User: The target is a nucleotidyltransferase, with this sequence: MSLELGSLEKAIEALGRSLRVIEAESDSANSDLIETLRAGVVQNFEVAYEQSWKMMKRWLEANVGSVEVDGVTRRQLFRLCHESRLIDDVDAWMGFHKSRNETSHTYDAETADDVFNMAKVFLPAATDVLSRIAARND

The starting design is an 87-residue minibinder: MSEKERRKEDKLIRILELAEIADGGSGTAKNFFRVVARVAKRNPSEELIEIVRQAKRETKNEYLKEAFKILLELIEEYLREKREEEQ

Predicted starting complex, target first:
């Protein structure tokens, strides 16, 4: 079994770079610049989250079976991922899912802050999933 | 449940109460704190502490400042316990 991991790798790298860029500009003297950089981080989080769960789904289809995975809810998907040891905590990943949905339904500053901080927590979790899939991609 | 585990649970309850006050019941702050607490329980780290410290420094919401303070105490406790178990 050999999954093409490049899109997920690129999404994780983009998120990581955007977090490093905003850290380098941490002096917040220019609030419009900081707000723009934060929006970029949130956008990269959205992409990396989508690529992560889709890659986990493809892995499950290849290793568990398409019938077991077809039509499942996101919680069911993460439960299968946990059973397969791709992730350690279903409820943490449901929290990433909720944060991703929050970016789609609001532009208020308080939600943006919560999602921005979640993106920082998400990066190592997604990196871990990529590592686990890569180790088992032969 | 041990007395240590009860105290950690009480801290989490307080964190989530403060978060709910801060986000007005929308659940956005509460979601963040719940996820971080779960991550910290399984894999506490200095990196996680630094993420939370920076968030605490950046917020102007007094309820969130207190929630972050308690969360840092909780993460540090998990990290100490992990290190003691490895010895």
């Amino acid at each position: 079994m050999s999954l093409e991991l490049g899109s997920l790798e690129k999404a994780i790298e983009a998120l990581g770079r955007s977090l490093r860029v905003i850290e380098a500009e941490s002096d917040s003297a220019n609030s419009d610049l900081i707000e723009t950089l934060r929006a970029g981080v949130v956008q990269n989080f959205e992409v990396a989250y989508e690529q992560s769960w889709k890659m986990m789904k493809r892995w499950l289809e290849a290793n568990v079976g398409s019938v077991e995975v077809d039509g499942v809810t996101r919680r069911q998907l993460f439960r299968l991922c946990h059973e397969s040891r791709l992730i350690d905590d279903v409820d943490a990943w449901m929290g990433f899912h909720k944060s991703r949905n929050e970016t789609s339904h609001t532009y208020d500053a308080e939600t943006a802050d919560d999602v921005f901080n979640m993106a920082k927590v998400f990066l190592p979790a997604a990196t871990d999933v990529l590592s686990r899939i890569a180790a088992r991609n032969d | 449940m041990s007395e240590k585990e009860r105290r950690k649970e009480d801290k989490l309850i307080r964190i989530l109460e403060l978060a709910e006050i801060a986000d007005g019941g929308s659940g956005t702050a509460k979601n963040f704190f719940r996820v971080v607490a779960r991550v910290a329980k399984r894999n506490p780290s200095e990196e996680l502490i630094e993420i939370v410290r920076q968030a605490k420094r950046e917020t102007k919401n007094e309820y969130l400042k207190e929630a972050f303070k308690i969360l840092l105490e909780l993460i540090e406790e998990y990290l100490r316990e992990k290190r003691e178990e490895e010895q």

How does it sit on the target?

Advisor: Every structure and binding effect here is computed rather than measured. The binder's second helix makes most of the contact. At one end, T28 and A29 hydrogen-bond to target D114. In the middle, N31, F32 and V35 lie against a helical surface that includes target G95, F96, M118 and V121. At the other end, R38 and R42 meet an acidic patch of target D88, D89 and D91. From the third helix, I51 rests on target K120 and V121.

User: Call the best design at any point the template. Binder R38 forms salt bridges with target D89 and D91, while N43, in a loop, grazes target D88. Rate R38F with N43R as positive, negative or null for affinity.

Advisor: Strongly negative, by prediction. F38 still lies against both aspartates but cannot pair with their charges. R43 bridges to target D88 and D128, yet sits near the like charge of target R132. Either mutation could be costly.

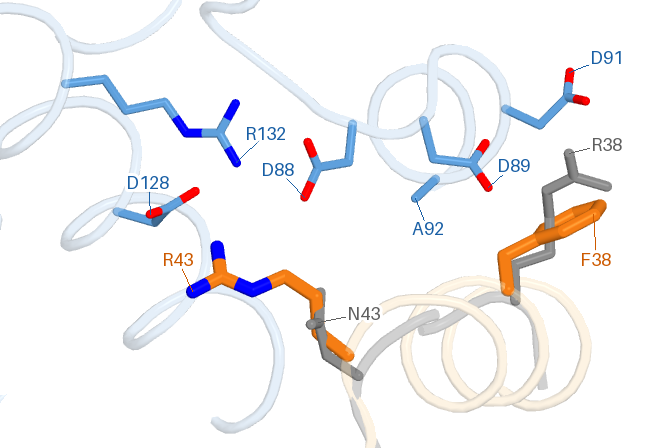
R38F and N43R near target D88, D89, D91, D128 and R132, with old side chains gray, new ones orange and target residues blue. Only one of the repeated predictions is pictured each time, with dashes for its possible hydrogen bonds; the text counts only contacts that most of the models share.

User: V39, on the binder's second helix, only brushes target V121. Does V39L compromise recognition?

Advisor: No, predicted recognition improves, and this variant becomes the template. L39 rests on target A92, and binder Q54 gains a hydrogen bond to target E23. The longer nonpolar side chain probably fills space that valine leaves open.

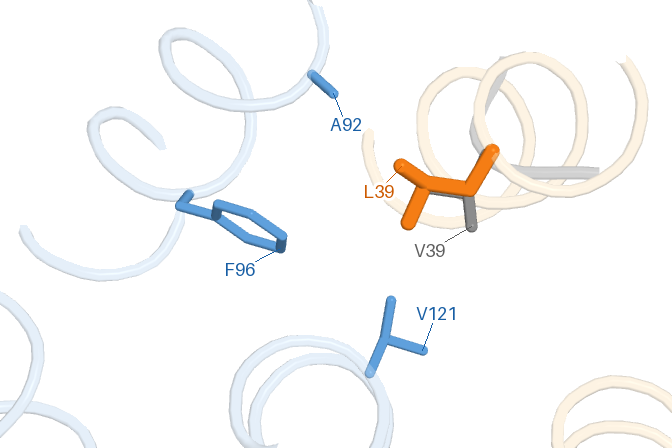
V39L beside target A92, F96 and V121.

User: Binder D10, in the first helix, has no stable contact. R42 now hydrogen-bonds to the backbone of target D88 and pairs with target D89. Is the D10E and R42H variant a stronger or weaker binder than the template?

Advisor: A stronger one in the prediction, so both mutations carry forward. H42 keeps the backbone bond, lies against both aspartates and hydrogen-bonds to D89. Binder E58 switches its salt bridge from target R38 to target K120, while N31 loses a hydrogen bond to target S99. Histidine may fit more snugly, but its effect cannot be separated from that of E10, which stays off the interface.

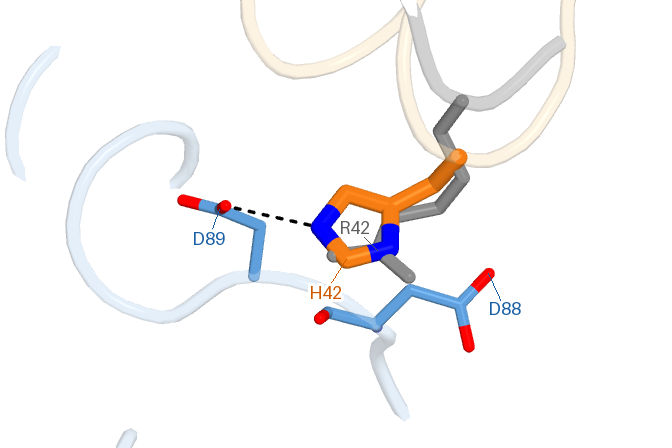
R42H beside target D88 and D89.

User: Binder S26, in a loop, skims target K98, and R34 in the second helix has no lasting contact. Can S26K with R34D be regarded as beneficial for engagement?

Advisor: Yes, the pair is predicted to be beneficial and joins the template. K26 forms salt bridges with target D108 and E110, and the backbone of binder G27 gains a hydrogen bond to target K98. The new charge pairing is a plausible cause, though D34 could contribute without touching the target.

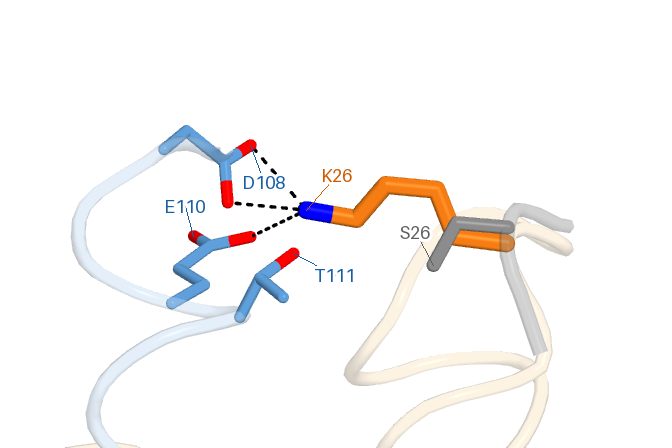
S26K near target D108, E110 and T111.

User: Binder T28 sits against target E102, T111 and D114, hydrogen-bonding to the last, and H42 holds target D88 and D89. How would you rate T28F with H42R for affinity?

Advisor: Very negative, the prediction says. F28 keeps the same neighbours but has no hydroxyl to bond with D114, and R42 resumes its salt bridge with D89. Losing the threonine's bond may matter, although this pair does not isolate it.

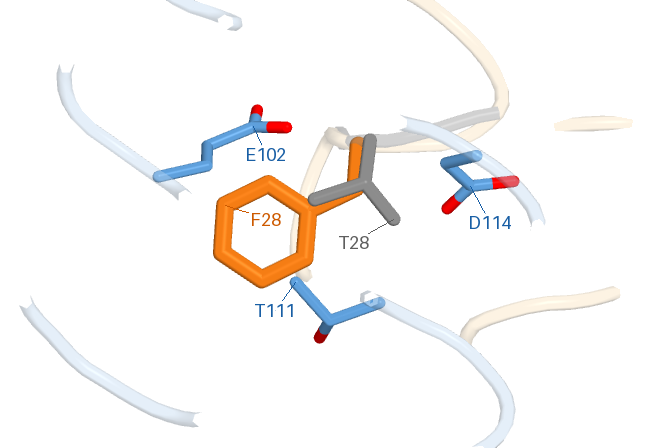
T28F among target E102, T111 and D114.

User: Q54, in the binder's third helix, lightly touches target K120, and Y78 in the fourth has no stable contact. Do Q54E and Y78L compromise recognition?

Advisor: No, predicted recognition is essentially unaffected, and the template stays. E54 forms a salt bridge with K120, while L78 remains off the interface. Binder E58 already pairs with that lysine in the template, so another acid may add little.

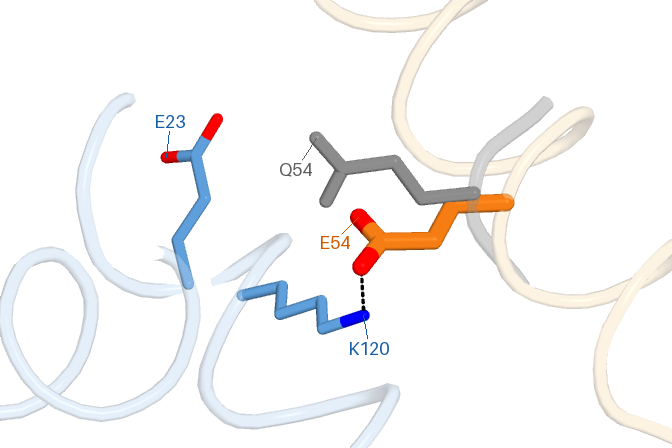
Q54E near target E23 and K120.

User: Binder N31 hydrogen-bonds to the backbone of target G95 and leans on target K98. R38 touches target A92 as well as its aspartate partners. Is the N31E and R38H variant stronger or weaker?

Advisor: Much weaker, as computed, with no reliable placement on the target and so no new contacts to read. Glutamate cannot donate asparagine's hydrogen bond, and histidine is shorter than arginine and mostly neutral, so both may hurt.

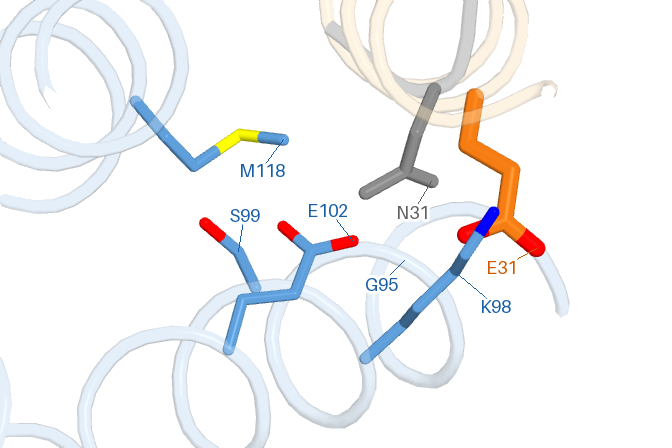
N31E, with the variant overlaid on the template's pose, near target G95, K98 and S99.

User: Binder T28 bonds to target D114, and V35 nestles among target A92, G95, F96 and M118. Are T28A and V35A beneficial together?

Advisor: No, they are predicted to be highly detrimental, and the bound arrangement becomes uncertain. Alanine removes a hydroxyl at one site and nonpolar bulk at the other, and either loss could loosen the helix's hold.

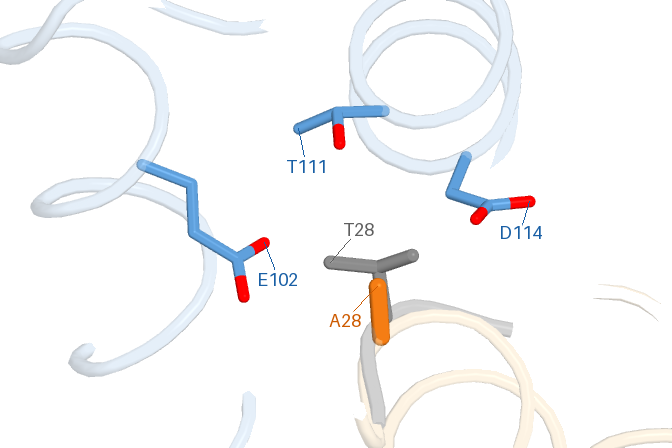
T28A, superimposed on the template's pose, with target E102, T111 and D114.

User: Binder F32 lies against target N117, M118 and V121. Is F32I positive, negative or null for affinity?

Advisor: Sharply negative in the prediction. This mutation alone leaves the binder without a dependable pose. Isoleucine is also hydrophobic, which suggests that the patch needs the reach and flat face of the ring.

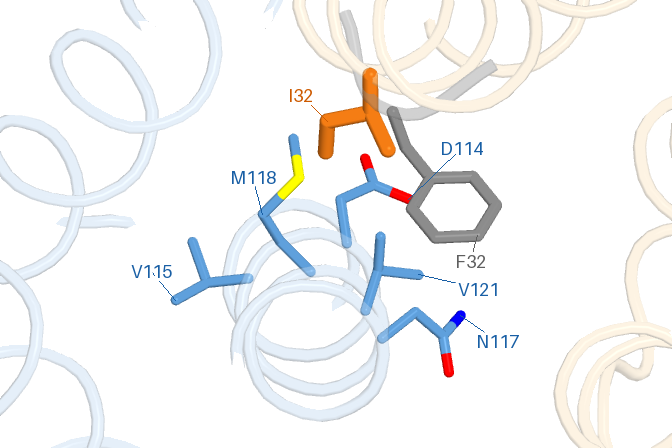
F32I, laid onto the template's pose, beside target N117, M118 and V121.

User: Back at binder N31, with its bond to the backbone of target G95, does N31S alone compromise recognition?

Advisor: Yes, predicted recognition is severely compromised, and no trustworthy pose emerges. Serine can form hydrogen bonds, but it is probably too short to reach that backbone while also resting against target K98.

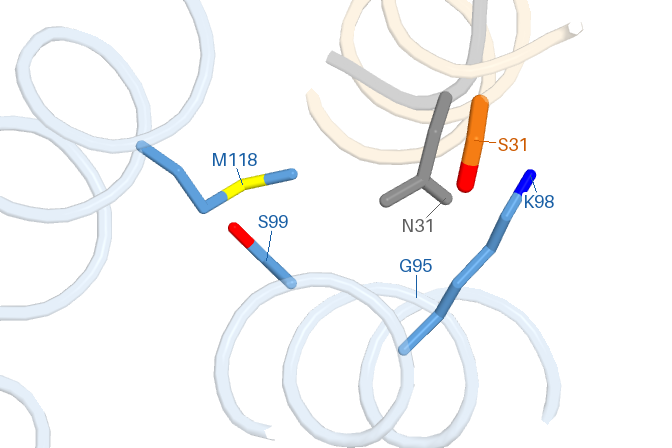
N31S, placed in the template's pose, near target G95, K98 and S99.

User: Binder R38 pairs with target D89 and D91, and Q54 grazes target K120. Which better describes the R38M and Q54H variant, stronger or weaker?

Advisor: Far weaker, by prediction, and its position on the target is unresolved. Methionine offers much of arginine's length without its charge, so lost salt bridges are the likelier cause, though Q54H may share the blame.

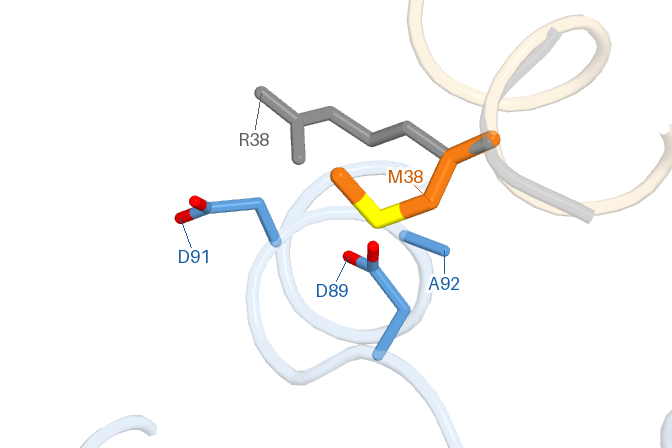
R38M, overlaid on the template's pose, with target D89, D91 and A92.

User: Binder H42 hydrogen-bonds to target D89 and the backbone of target D88. Can H42K be considered beneficial?

Advisor: No, it is predicted to be inconsequential, so the template keeps histidine. K42 retains the backbone bond and forms a salt bridge with D89, while binder G27 loses its bond to target K98. This acidic loop seems to accept either side chain.

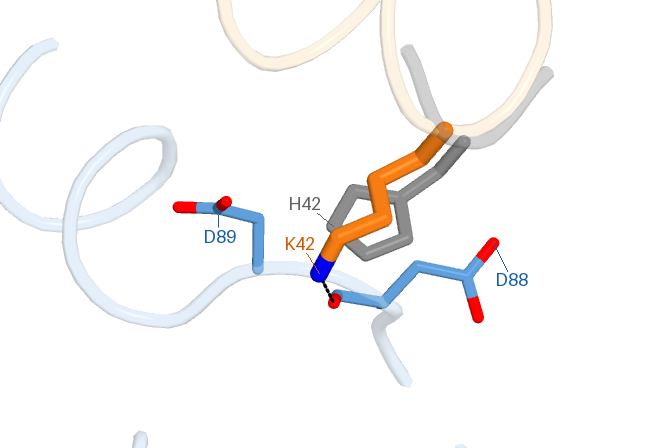
H42K beside target D88 and D89.

User: Binder N31 rests on target G95 and K98, and H42 on that acidic loop. Rate N31D with H42R for affinity.

Advisor: Strongly negative, as modelled. The binder takes a different pose, with D31 pairing with target R17 and R20, and R42 meeting target Q43 and N44. Aspartate has asparagine's shape but lacks its hydrogen-bond donor, which may disfavor the original site. H42R could also contribute.

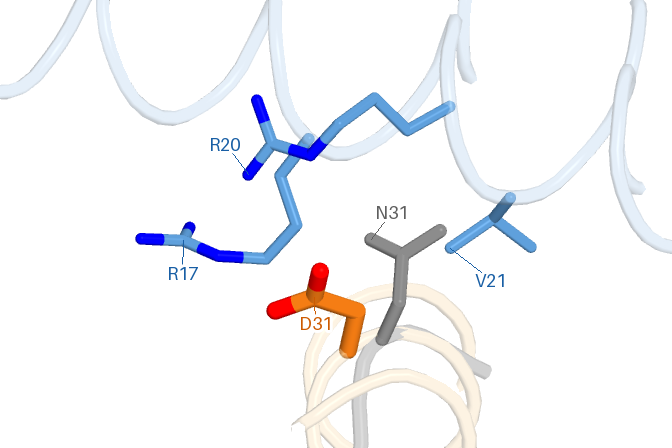
N31D near target R17, R20 and V21, with the template laid onto the variant's pose.

User: The backbone of binder A29 bonds to target D114, and E47 in the third helix touches target P124. Do A29L and E47S impair recognition?

Advisor: Yes, predicted recognition suffers greatly. L29 touches D114 but the backbone bond is gone, and S47 makes no lasting contact. Binder E58 loses its bridge to target K120, although K26 gains a hydrogen bond to target T111. Leucine's bulk may hold the helix end away, while serine may be too short to reach P124.

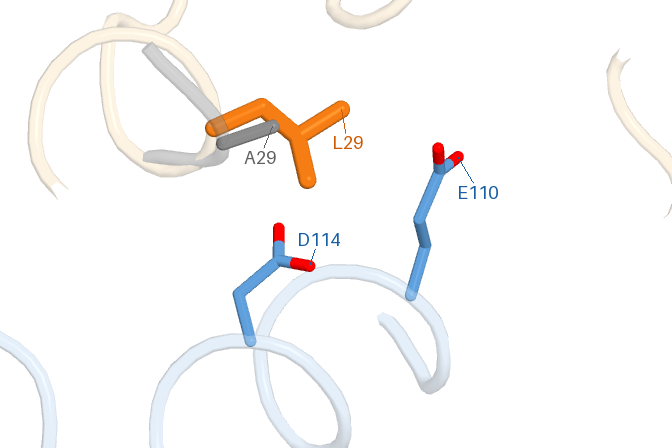
A29L near target E110 and D114.

User: Binder I51 rests on target K120 and V121, and F68 in the fourth helix brushes target N117. Is the I51L and F68D variant stronger or weaker?

Advisor: Weaker, according to the prediction. L51 keeps the same partners and D68 has no stable contact, so the contacts explain little. Replacing an aromatic ring with a charge might disturb the binder's own packing.

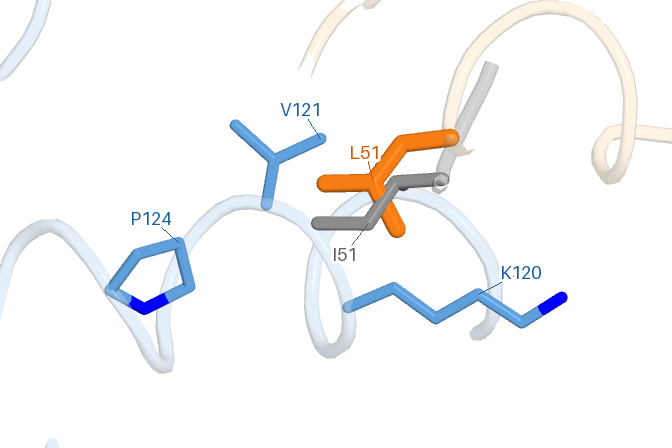
I51L beside target K120, V121 and P124.

User: Binder A29 bonds through its backbone to target D114, and L39 sits on target A92. Would A29M with L39F benefit engagement?

Advisor: No, the pair is expected to be very detrimental, and the binder cannot be placed with confidence. Both mutations add bulk on the side facing the target, so crowding at either site is plausible.

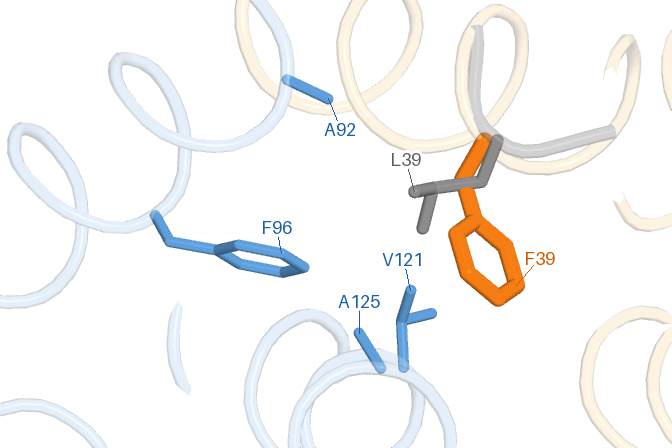
L39F, superimposed on the template's pose, near target A92, F96, V121 and A125.

User: Binder R38 bridges target D89 and D91, while A55 in the third helix just reaches target N117. How do R38G and A55Q rate for affinity?

Advisor: Heavily negative, by prediction. The binder sits differently, with G38 skimming target Q43 and Q55 against target L33. Glycine removes the charge and tends to destabilize helices, and the larger glutamine may also fit the original pose poorly.

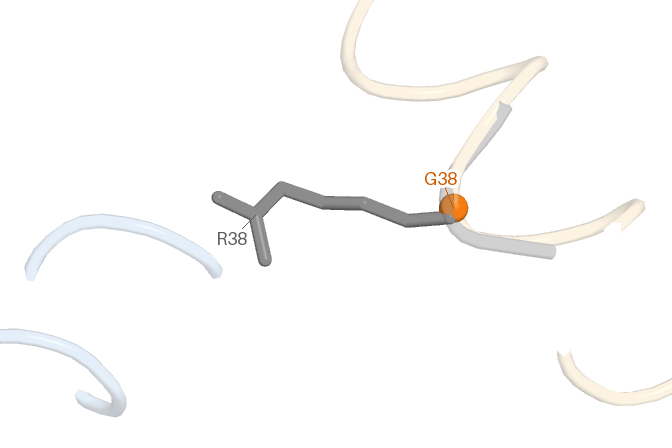
R38G, with the template laid onto the variant's pose and no target residue near enough to draw.

User: Binder V35 and L39 both touch target A92, and V35 also meets target G95, F96 and M118. Do V35L and L39H compromise recognition?

Advisor: Yes, computed recognition falls steeply, leaving no credible pose. Leucine may be too large for valine's niche, and histidine brings polarity to a mostly nonpolar surface.

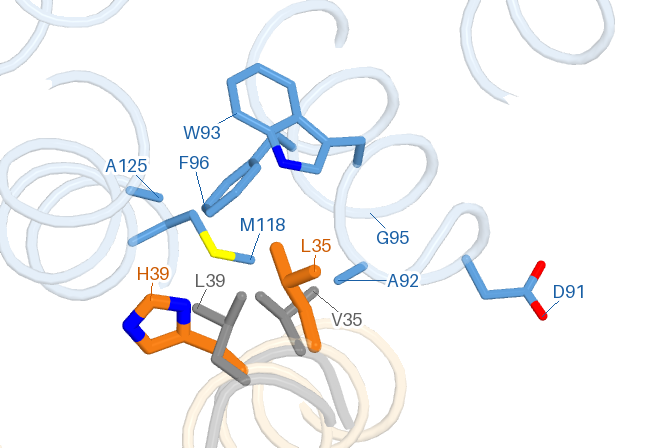
V35L and L39H, placed in the template's pose, near target A92, G95, F96 and M118.

User: Binder R38 engages target D89, D91 and A92, and I51 covers target K120 and V121. Is the R38V and I51N variant a stronger or weaker binder?

Advisor: A far weaker one in the prediction, with no well-defined placement. Valine cannot pair with the aspartates, and asparagine is a poor match for nonpolar packing, so either could be responsible.

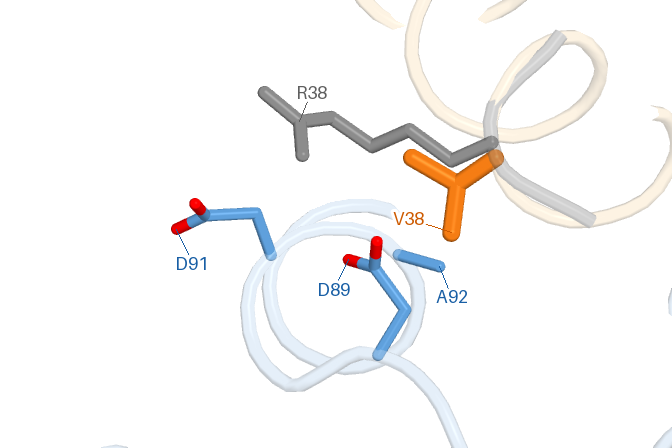
R38V, overlaid on the template's pose, with target D89, D91 and A92.

User: Which design is best overall?

Advisor: The template carrying D10E, S26K, R34D, V39L and R42H ranks far above the start, and its interface is predicted with confidence. Its sequence is: MSEKERRKEEKLIRILELAEIADGGKGTAKNFFDVVARLAKHNPSEELIEIVRQAKRETKNEYLKEAFKILLELIEEYLREKREEEQ

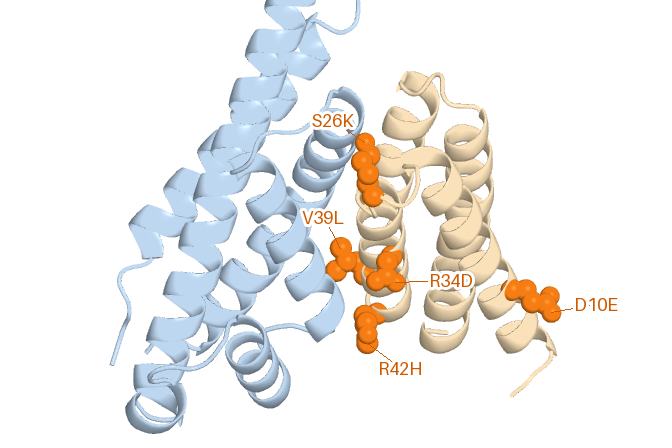
The whole final complex, with the target pale blue, the binder pale orange and side chains that differ from the start as orange spheres.

User: What does this target want from a binder?

Advisor: The predictions favor a helix with a closely fitted centre and polar anchors at both ends. The clearest requirements are binder N31, an amide that reaches the backbone of target G95, and F32, an aromatic ring over target M118 and V121. Beside them, leucine is preferred to valine at binder position 39, against target A92.

The other preferences rest mostly on paired mutations and are less certain. They favor a compact nonpolar V35, the hydroxyl of T28 and a small A29 at target D114, and a nonpolar I51 against target K120 and V121. The target's acidic patches are best met by positive charges, with binder R38 at D89 and D91 and binder K26 at D108 and E110. At binder position 42, histidine and lysine do about equally well.

The predictions argue against removing the charge of R38, shortening or acidifying N31, replacing the ring of F32, or adding bulk at binder positions 28, 29 and 35. An extra salt bridge at the rim does not by itself promise better predicted binding.